# Changes to a nanobody designed against FliL

The target is the flagellar protein FliL from Methylococcaceae.

Target sequence: MRTIATLLLALLLNAAWAAEEHGSSHGSEGNAENAGPAVEYVLMEPPVVVNLNGARRYLRADVQMLVEGAENIARIKTHMPALRHTLIMLYANRDPATLSNVQEREKLRAETLAEITKTLDQYGSSEGLKDIFFSGFLVQ

Starting nanobody, numbered sequentially along the chain: EVQLVESGGGLVQTGDSLRLSCAASGSISSAELSAWFRQAPGKQRELVARVLSDGNTYYADFAKVRFTISRDTAKQTVYLQMSSLRPEDTAVYYCAVIPSRKLYWGQGTQVTVSS

Predicted structure:
Amino acid sequence: MRTIATLLLALLLNAAWAAEEHGSSHGSEGNAENAGPAVEYVLMEPPVVVNLNGARRYLRADVQMLVEGAENIARIKTHMPALRHTLIMLYANRDPATLSNVQEREKLRAETLAEITKTLDQYGSSEGLKDIFFSGFLVQ
Amino acid sequence: EVQLVESGGGLVQTGDSLRLSCAASGSISSAELSAWFRQAPGKQRELVARVLSDGNTYYADFAKVRFTISRDTAKQTVYLQMSSLRPEDTAVYYCAVIPSRKLYWGQGTQVTVSS
Repeated sequence: MRTIATLLLALLLNAAWAAEEHGSSHGSEGNAENAGPAVEYVLMEPPVVVNLNGARRYLRADVQMLVEGAENIARIKTHMPALRHTLIMLYANRDPATLSNVQEREKLRAETLAEITKTLDQYGSSEGLKDIFFSGFLVQ
Repeated sequence: EVQLVESGGGLVQTGDSLRLSCAASGSISSAELSAWFRQAPGKQRELVARVLSDGNTYYADFAKVRFTISRDTAKQTVYLQMSSLRPEDTAVYYCAVIPSRKLYWGQGTQVTVSS
């Protein structure tokens, strides 16, 4: 009287092939988006347009801000009206001659970064603001 | 539209040098910004360096001494020369440009620095 053990070999499913629904596993795109860039060049819209010193003299500036961190990007976008006001006040009534060469424009870029930083600190934090540049700069 | 393809990544040793290239399709001869970013495992993407159309450059603090960004507008190519590489430089490196207003990204190239 000896019982023979029944072999359970019927469970070798090579389930290695559920990969067809690999399309549904395309959640990896979502993961890439979650791990993707939390960094943005935020364009100040519309361009900053101000009167300069002198008859019919104007500056038009397209200002781009490099911001790192999703919360920081959102904060900067929320306070955009204050940032625009800061730049309008900073640029208005300047001597057009002080905007005419690369060295003077670099000075203005550095001043712009400093004043935006100051304004953001007044409204909370300038965290994540890393750089600014002019993607358009016209003196008429 | 602009399409960007990075190359020149790979496995290197601590202290090695490596040159990354980014070939652009479409015109970037007057692009307002050309840049390199990097993303290490588990970290946010961060700026490494950028160059403007007037030649003005900016480097992150970790890159100031060891890395150099440049452009060859005739070849429509952006370069990142990296020297004195360290394990913490291990990341995917992304080329980016702003031709006028919109930022365009490449697919990235892996750089791995072993000790």

All structures and binding outcomes described here come from computation, not experiment.

## I98A

With I98A in place, the binder is predicted to underperform the starting design, which serves as the initial reference. I98, in CDR3, rests against the target's aromatic Y41 and F133. Alanine only grazes F133, and the binder shifts, which suggests that a methyl group is too short to cover the two rings.

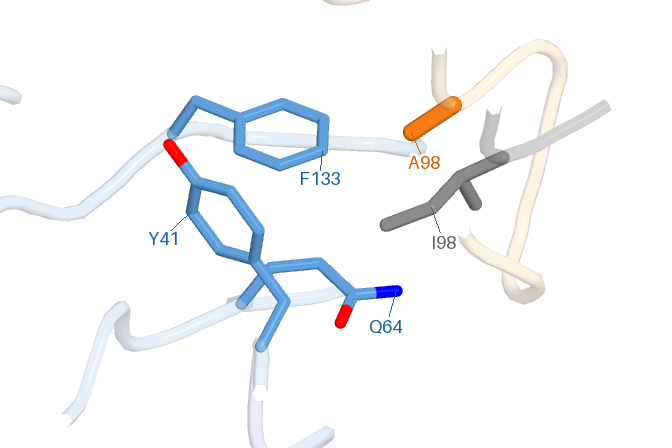
I98A with target Y41, Q64 and F133, showing the old side chain in gray, the new one in orange and target residues in blue. Only one of the repeated predictions is pictured each time, with dashes for its possible hydrogen bonds; the text goes by what most predictions agree on, which may be fewer bonds.

## R50V

Our model suggests that R50V severely hinders recognition of the target. In the reference, R50 of CDR2 forms a salt bridge with target D131, despite lying near the positive charge of target R109. Valine offers neither the reach nor the polar tip of arginine, and the candidate has no reliable placement.

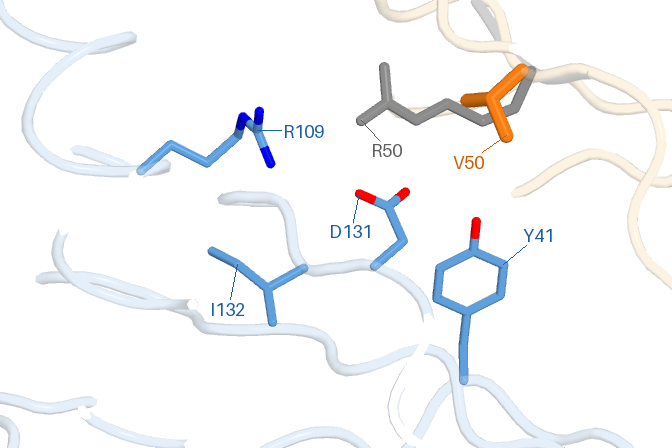
R50V overlaid on the reference pose, with target Y41, R109, D131 and I132.

## L52W

Judged against the reference, the L52W candidate's predicted hold on the target is far looser. L52, in CDR2, makes a nonpolar contact with target F133. No dependable pose emerges with tryptophan, possibly because its double ring needs more room than this site allows.

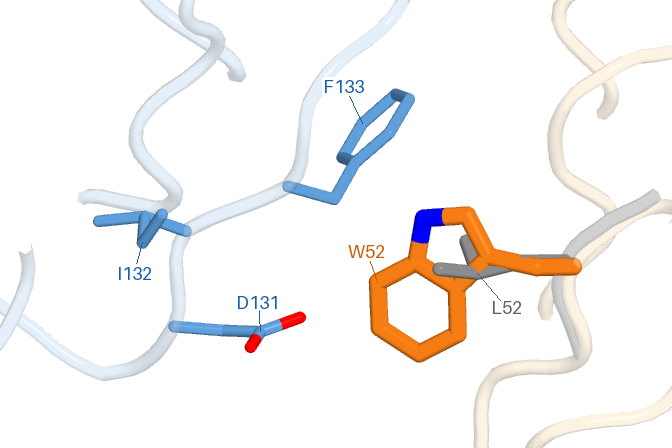
L52W overlaid on the reference pose, with target D131, I132 and F133.

## L52V

L52V is expected to strengthen the complex, and this candidate becomes the reference. Valine keeps the contact with target F133 while the binder resettles. Binder E32 now meets that ring too, binder R50 hydrogen-bonds to the backbone of target I132, and binder Y58 lies against target R109.

In exchange, binder R45 leaves target V39, and binder R101 loses its backbone hydrogen bond to target Q64. The shorter side chain may let its neighbors approach the target more favorably.

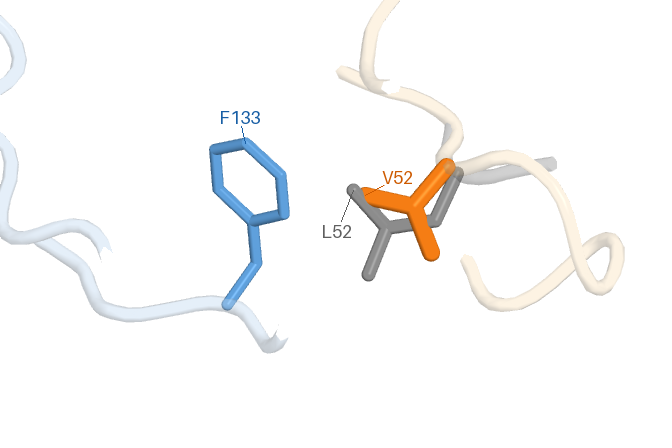
L52V beside target F133, with the previous binder overlaid on the new pose.

## R50L

The R50L candidate is predicted to bind much more weakly than the reference. Leucine can replace neither arginine's salt bridge to target D131 nor its hydrogen bond to the backbone of target I132, and the pose becomes uncertain. Removing a like charge near target R109 apparently does not compensate.

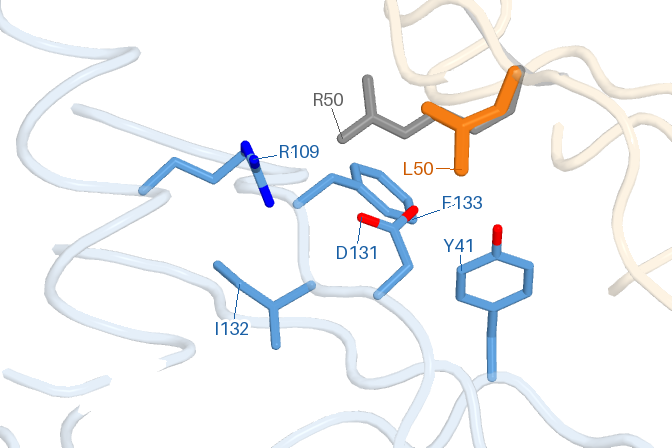
R50L overlaid on the reference pose, with target Y41, R109, D131, I132 and F133.

## R101N

R101N leaves computed target engagement about level with the reference and is not carried forward. This CDR3 residue trades a salt bridge with target E45 for glancing contacts with target L43, Q64 and S135. The pose shifts, and binder Y58 parts from target R109. The salt bridge therefore appears dispensable.

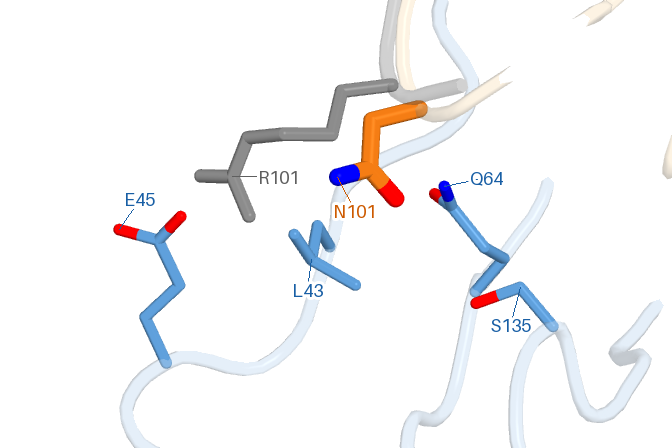
R101N with target L43, E45, Q64 and S135.

## R50L+V52T+Y58Q

With R50L+V52T+Y58Q in place, the binder is predicted to fall far short of the reference. CDR2 loses the arginine that pairs with target D131 and gains a hydroxyl where valine meets target F133. It also gives up the tyrosine that contacts target R109 and D131 and hydrogen-bonds to the K130 backbone.

No reliable pose results. Since R50L alone is already very costly, the other two changes cannot be judged.

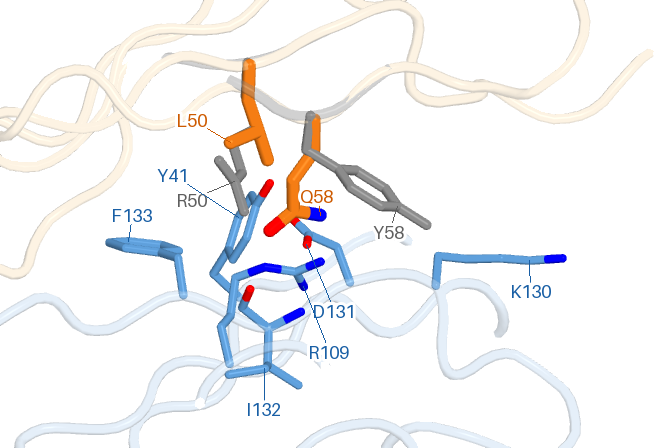
Y58Q and R50L overlaid on the reference pose, with target Y41, R109, K130, D131, I132 and F133.

## D54P

Our model suggests that D54P hinders recognition. D54, in CDR2, only brushes target R105, and proline makes no lasting contact. As the pose shifts, binder R101 gains target L43, but binder E32 and Y58 lose target F133 and R109, respectively, and binder N56 loses its hydrogen bond to target E106. Proline restricts the backbone, so it may act by reshaping the loop.

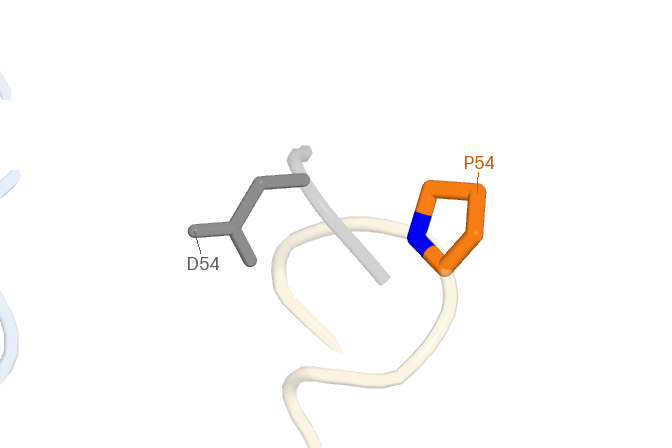
D54P with the previous binder overlaid on the new pose and no target residue near enough to draw.

## L33F

Against the reference, the modelled hold of the L33F candidate is much looser. L33, in CDR1, lies against target Y41 and F133. Phenylalanine might seem a natural partner for these rings, yet the candidate cannot be placed with confidence. Its larger, flatter side chain probably fits the space poorly.

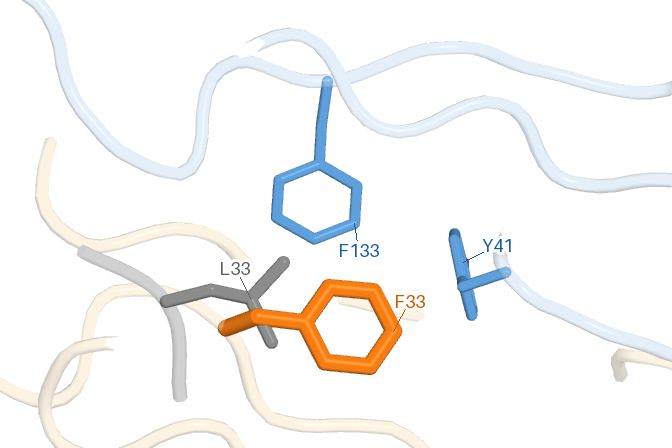
L33F with target Y41 and F133.

## R50S

R50S is expected to weaken the complex greatly. Arginine's links to target D131 and I132 disappear, and the binder adopts a different pose in which serine hydrogen-bonds to target T78. This relocation suggests that R50 helps set the binder's orientation.

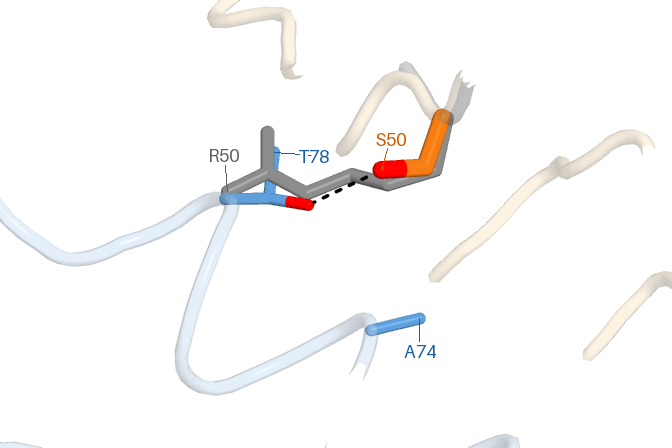
R50S near target A74 and T78, with the previous binder overlaid on the new pose.

## I98M+S100E+R101N

The I98M+S100E+R101N candidate is predicted to bind more strongly than the reference and replaces it. In CDR3, the flexible M98 keeps target Y41 and F133 and also reaches Q64. Binder N101 gives up the salt bridge to target E45, lies against L43 and hydrogen-bonds to Q64 and S135, partners well suited to an amide. Binder E100 makes no lasting contact.

In the shifted pose, binder R45 regains target V39, while binder Y58 leaves target R109. R101N alone is about neutral, so the gain seems to need at least one of the other changes, though neither is isolated.

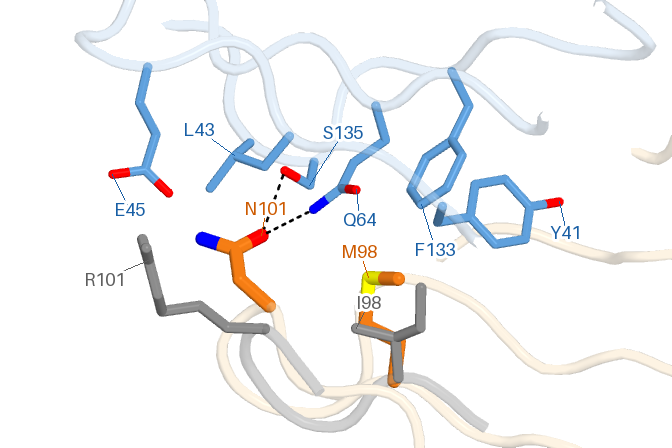
I98M and R101N with target Y41, L43, E45, Q64, F133 and S135.

## L33N

With L33N in place, the binder is predicted to perform far below the reference. Asparagine is close to leucine in size, but it would present a polar amide to target Y41 and F133, and no trustworthy pose emerges. Together with L33F, this suggests that the position needs both nonpolar character and the proper shape.

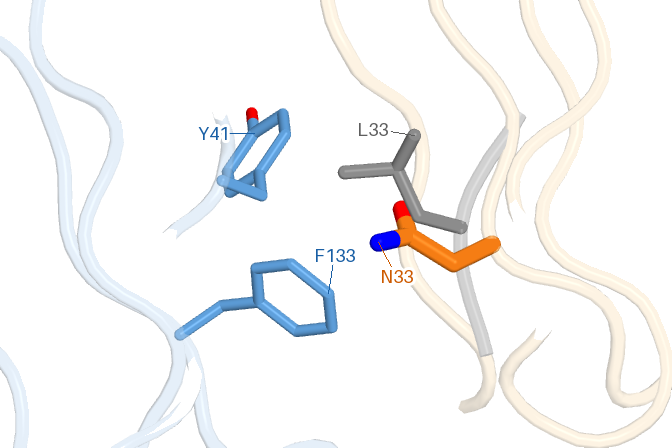
L33N overlaid on the reference pose, with target Y41 and F133.

## M98S

Our model suggests that M98S sharply impairs recognition. Methionine spans target Y41, Q64 and F133, whereas the candidate with small, polar serine has no dependable placement. As with I98A, the likely cause is too little nonpolar surface against the aromatic pair.

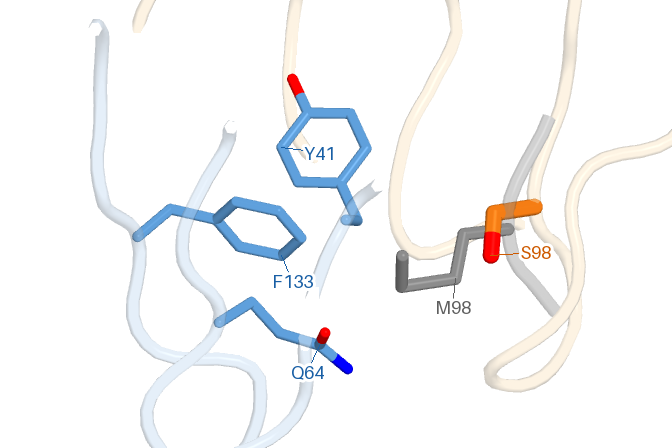
M98S with target Y41, Q64 and F133.

## R50D

Judged against the reference, the R50D candidate's computed hold is looser. Aspartate puts a negative charge near target D131, arginine's former partner, and hydrogen-bonds to target Y41. The pose shifts, bringing binder D54 near the like charge of target E106 and binder Y58 onto target L66 and K130. Binder F37 loses target L66, and binder Q44 loses target E68 and its hydrogen bond to the G69 backbone.

Charge repulsion plausibly contributes. However, the uncharged replacements fall further behind their own references, a difference the contacts do not fully explain.

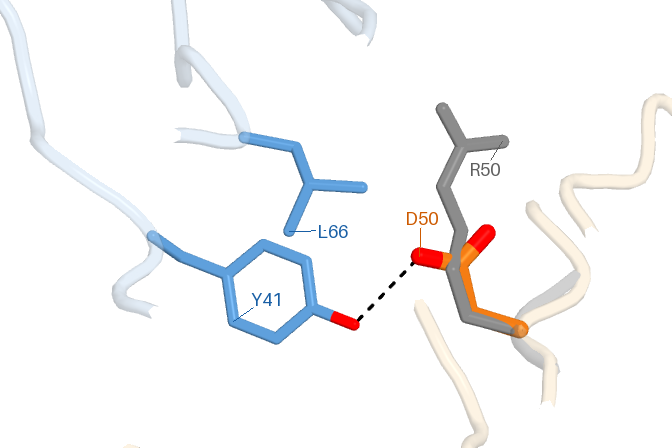
R50D near target Y41 and L66, with the previous binder overlaid on the new pose.

## E32Q+R50M+M98F

E32Q+R50M+M98F is expected to leave the complex far weaker. The changes neutralize the CDR1 residue beside target F133 and S135, remove the salt bridge to target D131, and put a rigid ring where methionine meets target Y41, Q64 and F133. The pose is unresolved. Losing binder R50 could be enough, but the individual effects cannot be separated.

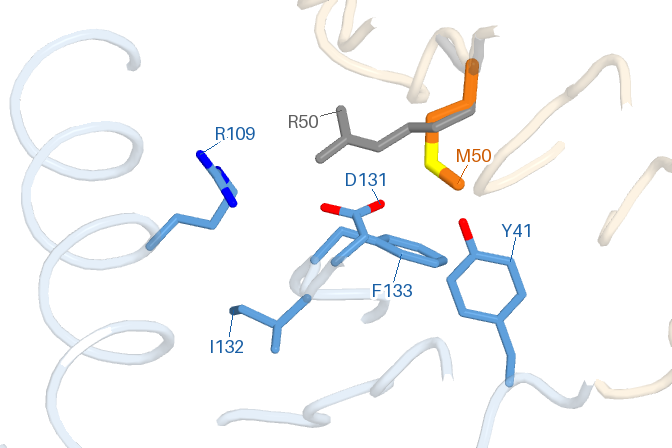
R50M overlaid on the reference pose, with target Y41, R109, D131, I132 and F133.

## Y58L

Y58L improves predicted target engagement, and this candidate becomes the reference. Leucine keeps this CDR2 position against target D131 but lacks tyrosine's hydrogen bond to the backbone of target K130. The pose shifts, and binder R50 loses its hydrogen bond to target I132. A smaller side chain may sit more easily here, but the contacts alone do not account for the gain.

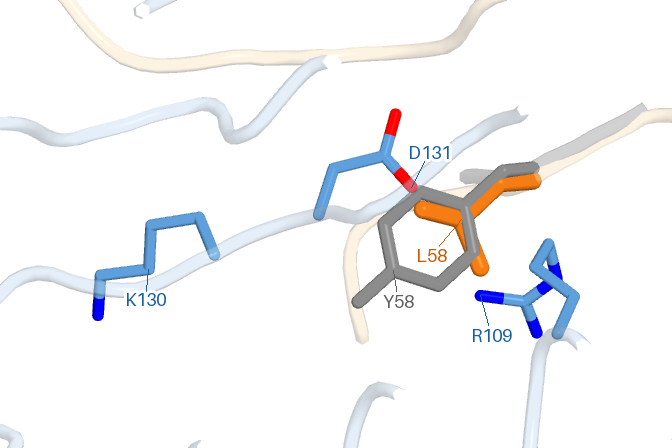
Y58L with target R109, K130 and D131.

## The resulting design and what FliL favors

The best design carries L52V+Y58L+I98M+S100E+R101N. It is predicted to bind far better than the starting nanobody, and its interface is modelled with confidence.

Final sequence: EVQLVESGGGLVQTGDSLRLSCAASGSISSAELSAWFRQAPGKQRELVARVVSDGNTLYADFAKVRFTISRDTAKQTVYLQMSSLRPEDTAVYYCAVMPENKLYWGQGTQVTVSS

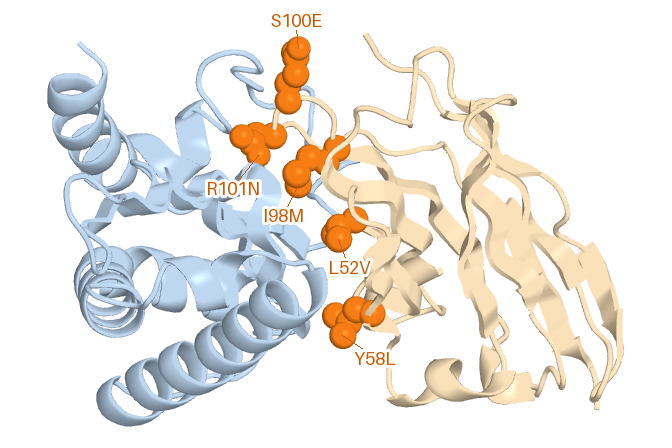
The whole final complex, with the target in pale blue, the binder in pale orange and side chains that differ from the start as orange spheres.

The predictions favor well-fitted, nonaromatic, nonpolar side chains around the target's strand residues Y41 and F133. On the binder, that means leucine at 33, compact valine at 52, and a substantial side chain such as methionine or isoleucine at 98. Framework residues F37, R45, L47 and W105, none of them varied, extend the interface over target P37, V39, L66 and E68.

Among the binder's polar contacts, arginine at 50, paired with target D131, is favored over every replacement tried, and leucine is preferred to tyrosine at 58 beside the same aspartate. Binder D54 and N56 meet the target's helical V102 and E106. Asparagine at binder position 101 suits target Q64 and S135, although a predicted gain appears only in company with M98 and E100.

The predictions argue against replacing binder R50, placing bulky aromatics at 33 or 52, making 33 polar, shrinking 98, or putting proline at 54.